Biochemist: An arginine at the end of a helix marks this site on a bacterial short-subunit dehydrogenase. The binder is a nanobody, numbered sequentially rather than by an antibody scheme.

Target: MANPVTLVTGASSGLGTLFARACAARGDRVALVARRKNKLKELARELGPETIVISEDLSDYDAPEAIVEAIEDAGAHVDILINNAGFGARGAFHELPIGDQTDMIHVNAIAVAQLCHRVVPMMIANGGGAILNVASTASFQAGPGMAVYYASKAFVLSLSEALHEELEPHNIAVTALCPGPTKTEFAEQADMADTKLFSSFAGDPESVVAAGLKGLAKNKAIVVPGAVNKAMVQSNRLTPRSVSREIVKLLQQ

Starting nanobody: QVQLVESGGGLVRPGGSLRLSCAASGSVSDFYIAGWYRQAPGKQRELVARILNDRIIIYADSVKGRFTISRDNAKNAVYLQMNSLKPEDTAVYYCNAVEDSPYVDVYWGQGTQVTVSS

Computed backbone of the complex, before any changes:
């Protein structure tokens, strides 16, 4: 009936562009979602004439439905969903504009849940599928100074683990990719204490994408790229929550 | 240097069957994604079947129920069983695979011709 596509959100920059390129290189037909239509068209020319361009703002409640409808109207269906779109904001909770914070919840959490909900029935009908949700190492603790961002990534991790178990009988892989700092447009906006120190710990974005795609193919529930990030996540399991909150508060100063 | 080598193509009558094989030459880790694609003259290359692991298999609608992708992890080989072949299945068939490595290292074969005609 319809051709399978790999749907990538946040495709116009950062890891999203790299996900789209990697999937296209392995032969996937790719559907690209981002706000900036011209950037998407430029990427689509690179990836090939079958690439589907979808200009939508994931802060809009109706965007996930519009995205899936656009794919169906193109004669396609989603066999792989990469929920990569997201953003963060650093600052005091009461001082950050509430509209920016609710938009963050929409993009980072609500749109992820809505897209999963929309694609799962079509994946079941087609005999399986795969969902990669980009979370963060922030998913594993509370984040004073970035409260809503950390909460939104914790939502994604928890949702992903639940769906991983629920959807395995339906032949649907679900993986949460939990990157730490990476050399992307998002990471460069962070106010790090030392640029030399940041570049020493920042992950290679191509290897982060590779780890996510490999983990998804193997149906890993959680992928934390990089040995240092893995160690930090594991040590957090042994750390009292009050200590974790203080550590994050100090690192964000 | 790793090369993917397809075999098993040929001429077959409508309703017949062929089994395509794809194997790596050279030293390579396991593949974790593999697929079959085809390109008819004057057309774009299109997905035929893809296997993410032994569980998640994706077929183009035009081949569902007729074609079966499988892999042999011990031999690092990928197969495409093609049954009930139609003239519309005439194309060059390519395999690809992604190596289990720190990066997305994609390999493509050179292709094998499949011709379905009376």
């Amino acid at each position: 009936m319809a051709n399978p596509v790999t749907l990538v959100t946040g495709a116009s920059s950062g890891l999203g562009t790299l996900f789209a390129r990697a999937c296209a290189a392995r032969g996937d037909r790719v559907a690209l979602v981002a706000r900036r239509k011209n950037k998407l068209k430029e990427l689509a020319r690179e990836l090939g004439p079958e690439t589907i361009v979808i200009s939508e703002d994931l802060s809009d409640y109706d965007a996930p439905e519009a995205i899936v409808e656009a794919i169906e109207d193109a004669g396609a269906h989603v066999d792989i969903l990469i929920n990569n779109a997201g953003f963060g904001a650093r600052g005091a909770f009461h001082e950050l504009p509430i509209g920016d914070q609710t938009d963050m919840i929409h993009v980072n959490a609500i749109a992820v849940a809505q897209l999963c909900h929309r694609v799962v029935p079509m994946m079941i009908a087609n005999g399986g599928g795969a969902i990669l949700n980009v979370a963060s190492t922030a998913s594993f603790q509370a984040g004073p100074g970035m409260a809503v961002y950390y909460a939104s990534k914790a939502f994604v991790l928890s949702l992903s683990e639940a769906l991983h178990e629920e959807l395995e009988p339906h032949n649907i892989a679900v993986t949460a990719l939990c990157p730490g700092p990476t050399k992307t447009e998002f990471a460069e906006q962070a106010d790090m204490a030392d640029t030399k120190l940041f570049s020493s710990f920042a992950g290679d974005p191509e290897s982060v994408v590779a780890a996510g795609l490999k983990g998804l193919a193997k149906n890993k529930a959680i992928v934390v790229p990089g040995a240092v990030n893995k160690a930090m996540v594991q040590s957090n399991r042994l750390t009292p929550r009050s200590v974790s909150r203080e550590i994050v508060k100090l690192l964000q100063q | 240097q790793v090369q993917l080598v397809e075999s098993g193509g040929g001429l077959v009558r409508p309703g017949g069957s062929l089994r395509l094989s794809c194997a790596a030459s050279g030293s390579v880790s396991d593949f974790y994604i593999a697929g079959w694609y085809r390109q008819a003259p004057g057309k774009q290359r299109e997905l035929v079947a893809r296997i993410l692991n032994d569980r998640i298999i994706i077929y183009a609608d035009s081949v569902k129920g007729r074609f079966t992708i499988s892999r042999d992890n011990a031999k690092n080989a990928v197969y495409l069983q093609m049954n009930s072949l139609k003239p519309e299945d005439t194309a060059v068939y390519y395999c690809n695979a992604v190596e289990d490595s720190p990066y997305v290292d994609v390999y493509w074969g050179q292709g094998t011709q499949v011709t379905v005609s009376s």

Structural biologist: That arginine is target R26, and the site also spans acidic D28 and D79 and a helix bearing K214, A217 and K218. Every structure and binding effect here is computed, not measured.

Biochemist: Take S29N/L52F/R55H/I56L. In CDR1, S29 has no steady contact. In CDR2, L52 touches target A217, R55 pairs with E168 and bonds to N171, and I56 meets G129 and A173. Should we avoid it?

Structural biologist: No, predicted binding improves, making this the baseline. F52 reaches target I80 as well as A217, H55 meets K218, and L56 lies on G128 and N171; N29 stays free. The larger ring may fill a hydrophobic gap, but no change is isolated.

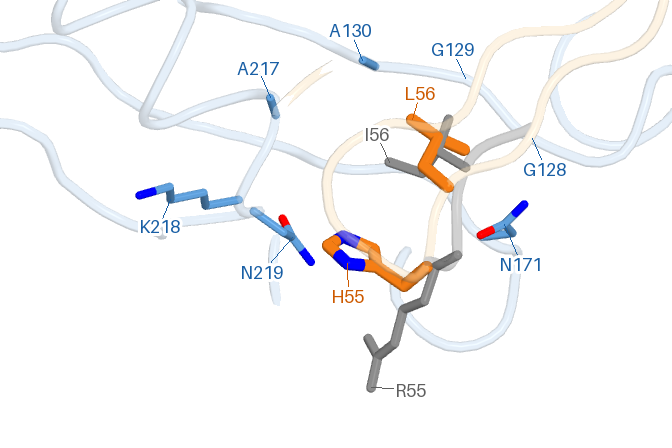
I56L and R55H near target G128, N171 and K218, with old side chains gray, new ones orange and target residues blue. Dashes in these pictures mark polar contacts in a single prediction; the description keeps to bonds found in a majority of the models.

Biochemist: F52N/L56I alters those contacts with target I80, A217, G128 and N171. Up, down or flat?

Structural biologist: Sharply down in the prediction, with no reliable pose. Polar asparagine probably suits that hydrophobic patch poorly.

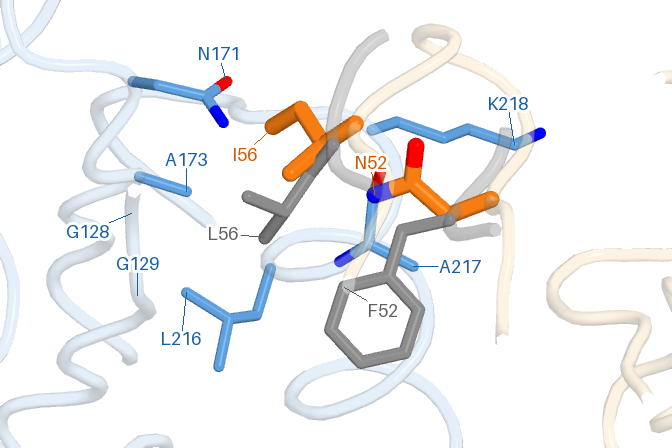
F52N/L56I overlaid on the baseline pose near target G128 and A217.

Biochemist: I can only afford improvements. Does H55Q/V106K qualify? H55 touches target K218, and CDR3's V106 rests on A25 and R26.

Structural biologist: It doesn't; predicted binding falls steeply and placement becomes uncertain. Lysine beside target R26 may be repelled.

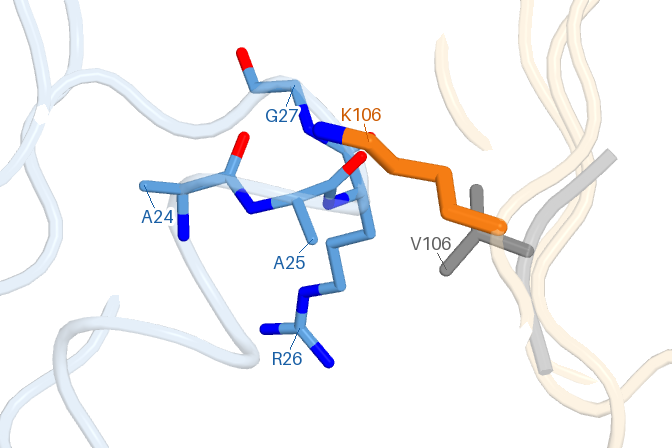
V106K overlaid on the baseline pose near target A25 and R26.

Biochemist: R50 pairs with target D28 and D79, N53 touches K218, S101 has a backbone hydrogen bond to K214, and V104 covers A22 and A210. Does R50S/N53Y/S101R/V104I retain, exceed or fall short of baseline binding?

Structural biologist: It is predicted to fall far short, without a dependable pose. Serine cannot replace R50's salt bridges, one plausible cause among several.

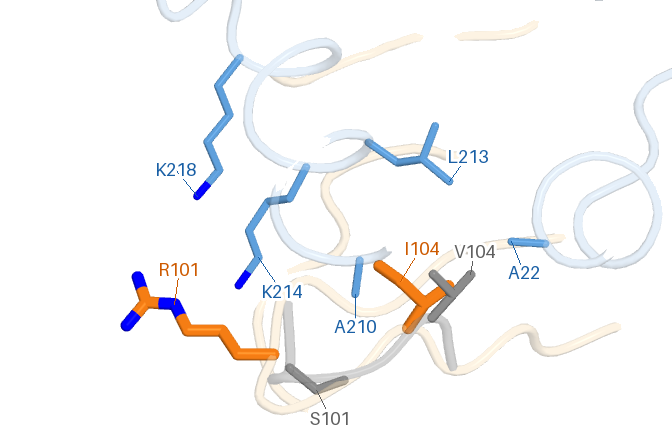
V104I and S101R overlaid on the baseline pose near target A22, A210 and K214.

Biochemist: Suppose the baseline acquires N53G/I58Q, where N53 touches target K218 and I58 touches D79. Which way would binding move?

Structural biologist: Upward, the model suggests, so both changes carry forward. Q58 hydrogen-bonds to target D79, G53 grazes A217, and H55 leaves K218. An amide plausibly suits a carboxylate better than isoleucine does, and glycine may ease the turn.

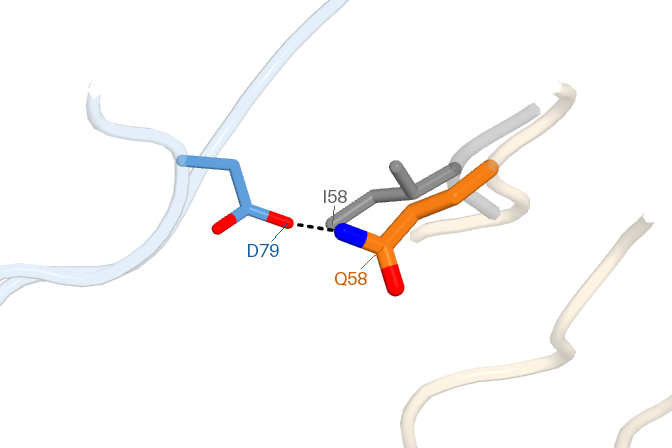
I58Q beside target D79.

Biochemist: H55 now touches target N219, and L56 lies over G128 and G129. Should H55F/L56I be avoided?

Structural biologist: Yes, predicted binding drops heavily. F55 contacts target N171, A173 and N219, but I56 only brushes its neighbors. Branching nearer the backbone may fit this flat patch less well.

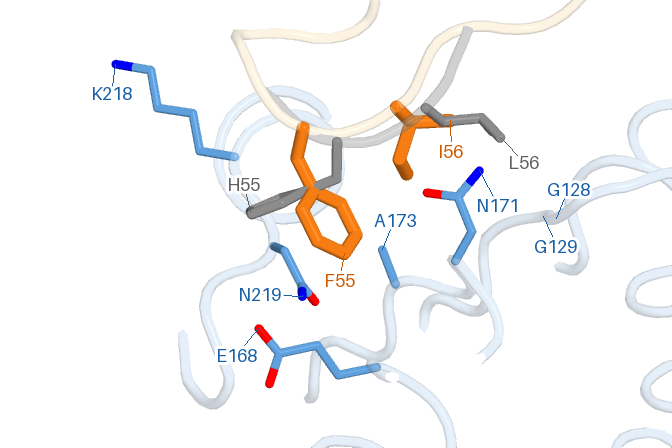
H55F/L56I near target G129, N171 and N219.

Biochemist: L56S/D100W changes that leucine and the CDR3 aspartate paired with target K214 and K218. Up, down or flat?

Structural biologist: Far down, computationally, and no convincing pose emerges. Serine offers little packing and tryptophan no charge, so either could be responsible.

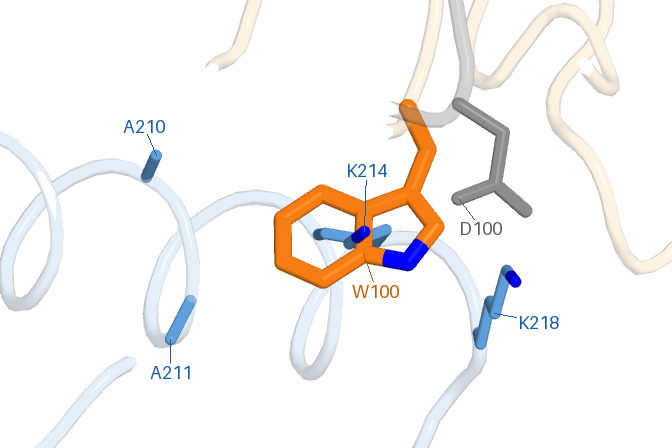
D100W overlaid on the baseline pose near target K214 and K218.

Biochemist: Is Y32N/G53L/Y103F/V106A worth my budget? Y32 rests on target K214 and A217, G53 grazes A217, Y103 bonds to D204 and touches E206 and S207, and V106 covers A25 and R26.

Structural biologist: No, expected binding is much weaker and the pose is unresolved. Two side chains shrink and Y103 loses its hydroxyl, so the cost may be spread out.

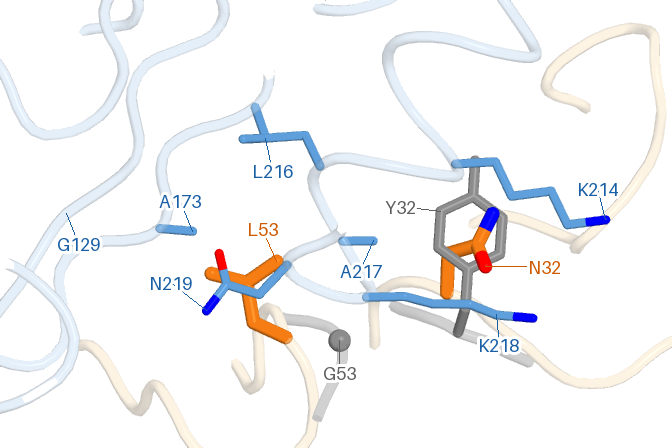
Y32N and G53L near target K214 and A217.

Biochemist: R50 pairs with target D28 despite nearby R26, and N96 bonds to R26's backbone. How does R50Y/N96G compare with the baseline?

Structural biologist: It falls well short in the model, which finds no trustworthy pose. Losing both polar anchors probably outweighs any relief of repulsion between the arginines.

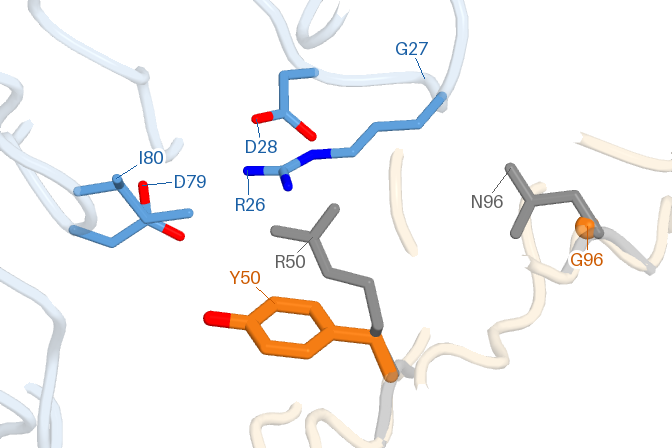
R50Y/N96G overlaid on the baseline pose near target R26 and D28.

Biochemist: Imagine D54Y/N96Y/D100F/Y103R. D54 skims target A217 and K218, while the others hold R26, the two lysines and D204, respectively. Where would binding go?

Structural biologist: Steeply downward, by prediction. Y54 and Y96 hardly touch the target, F100 rests on L213 and K214, and R103 finds no steady partner. Binder Q58 also loses its bond. The new packing apparently cannot repay the lost polar contacts.

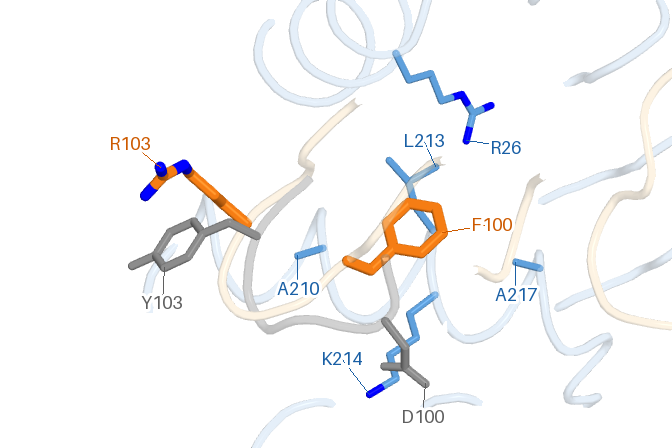
D100F and Y103R near target L213 and K214, with the old binder overlaid on the new pose.

Biochemist: Neither D30 in CDR1 nor D105 in CDR3 steadily touches the target. Should we avoid D30G/D105K?

Structural biologist: No, predicted binding rises, and this becomes the baseline. Neither new residue makes steady contact, though binder V98 now touches target R26. Loop shape or overall charge might matter; the contacts don't settle it.

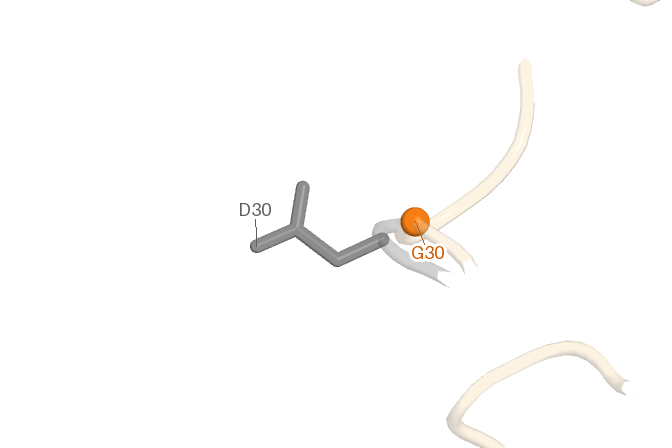
D30G, with no target residue close enough to draw.

Biochemist: Y32E/S101Y changes the ring on target K214 and A217 and the serine whose backbone bonds to K214. Up, down or flat?

Structural biologist: Down by a wide predicted margin, with no settled pose. Glutamate could complement lysine, but perhaps the ring's packing matters more, or Y101 is too bulky.

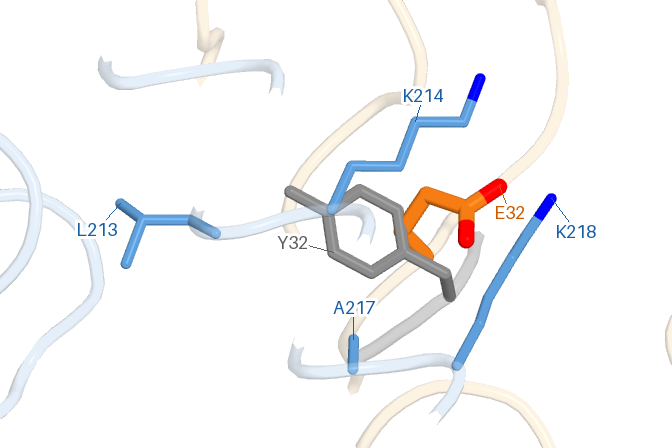
Y32E near target K214 and A217.

Biochemist: G53 grazes target A217, and Q58 bonds to D79. Does G53V/Q58H earn a place in my budget?

Structural biologist: It doesn't; modelled binding declines sharply. V53 still only grazes target A217, H58 trades the D79 bond for contact with P4, and F52 loses I80 and A130. The lost bond and a disturbed CDR2 could both contribute.

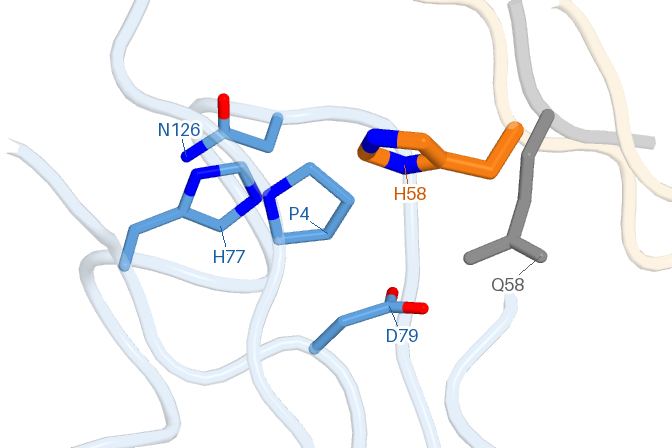
Q58H near target P4 and D79.

Biochemist: D54 now shares a backbone hydrogen bond with target A217, and D100 pairs with K214 and K218. Does D54S/D100Q match, beat or trail the baseline?

Structural biologist: It trails far behind in the prediction. Both new residues make only glancing contact, S101 loses its bond, and F52 and L56 lose some packing. Neutralizing two acids near the target's lysines probably loosens both loops.

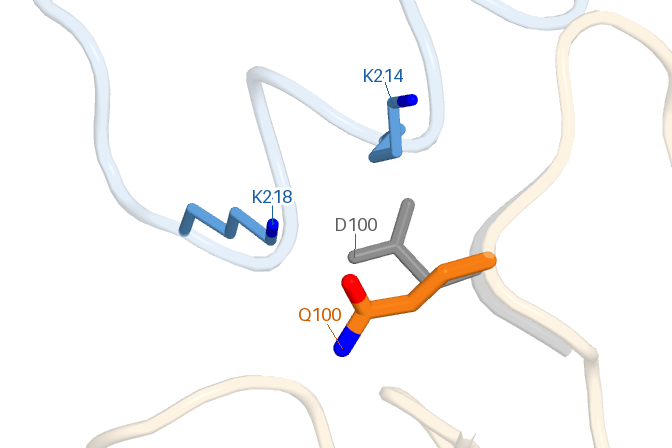
D100Q near target K214 and K218.

Biochemist: F52 contacts target I80, A130 and A217; H55, N171 and A173; S101, K214; and Y103, D204, E206 and S207. Which way would F52E/H55Y/S101E/Y103R move binding?

Structural biologist: Strongly downward, the model suggests, with no credible pose. Putting glutamate against a hydrophobic patch is a likely cost, though it isn't isolated.

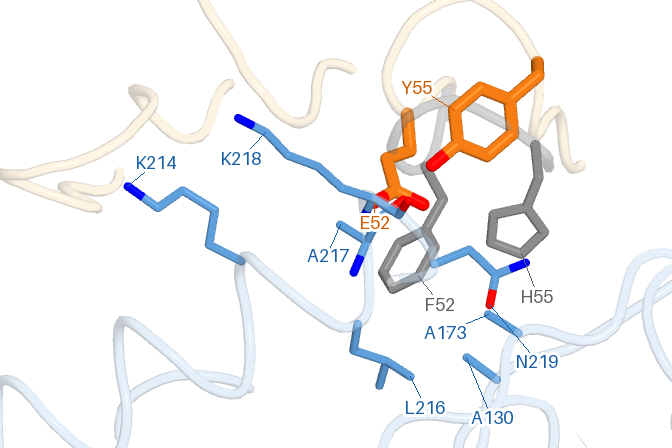
F52E and H55Y overlaid on the baseline pose near target A130, A173 and A217.

Biochemist: S101T/Y103R alters those same contacts with target K214, D204, E206 and S207. Should it be avoided?

Structural biologist: Not necessarily; predicted binding is about level, and the baseline stands. T101 has no steady contact, while R103 forms salt bridges with target D204 and E206, perhaps offsetting that loss. Arginine alone therefore seems unlikely to explain the earlier drops.

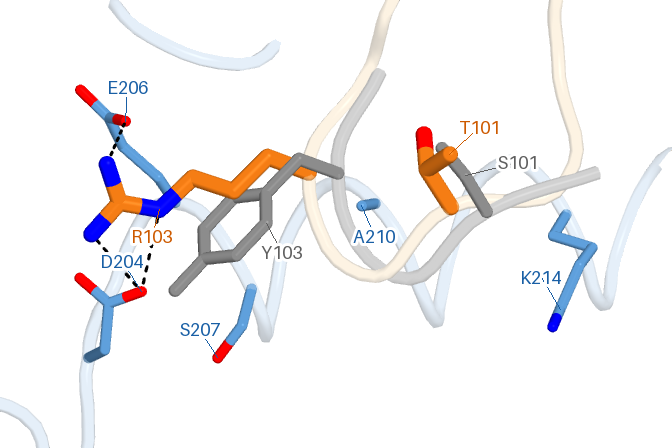
Y103R and S101T near target D204, E206 and K214.

Biochemist: Which design is best overall?

Structural biologist: The one carrying S29N/D30G/L52F/N53G/R55H/I56L/I58Q/D105K. Its modelled interface is confident, and its predicted binding is far better than the start's.

Final nanobody: QVQLVESGGGLVRPGGSLRLSCAASGSVNGFYIAGWYRQAPGKQRELVARIFGDHLIQYADSVKGRFTISRDNAKNAVYLQMNSLKPEDTAVYYCNAVEDSPYVKVYWGQGTQVTVSS

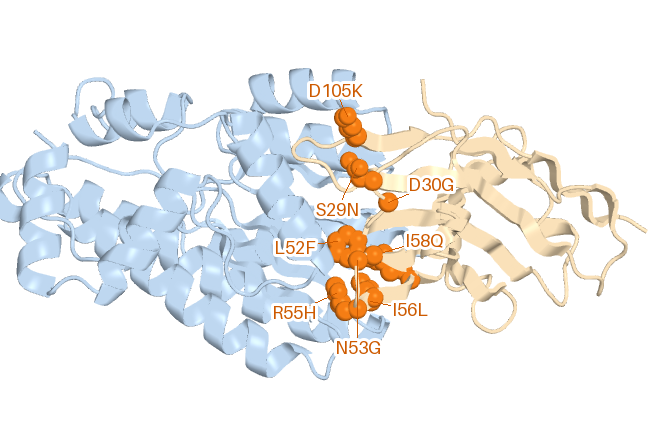
The final complex, with the target pale blue, the binder pale orange and changed side chains as orange spheres.

Biochemist: What does this target want from a binder?

Structural biologist: The predictions favor hydrophobic packing flanked by matched charges, though changes came in groups, so each preference is an inference. In CDR2, they favor aromatic F52 against target I80, A130 and A217, a tiny G53, H55 by N171, and L56 over G128 and G129. Binder R50 supplies positive charge for target D28 and D79, and Q58 adds a hydrogen bond to D79.

Target K214 and K218 suit an acid at binder 100, with Y32's ring alongside and D54 nearby. Binder Y37, N96 and W108 bond to the backbone of target A25 and R26, while V104 and V106 supply compact packing. Binder 103 appears to accept tyrosine or arginine against the acidic D204 and E206.

The predictions discourage designs that put polar residues at binder 52, add bulk at 53, replace L56 or Y32, or remove the charge at 50 or 100.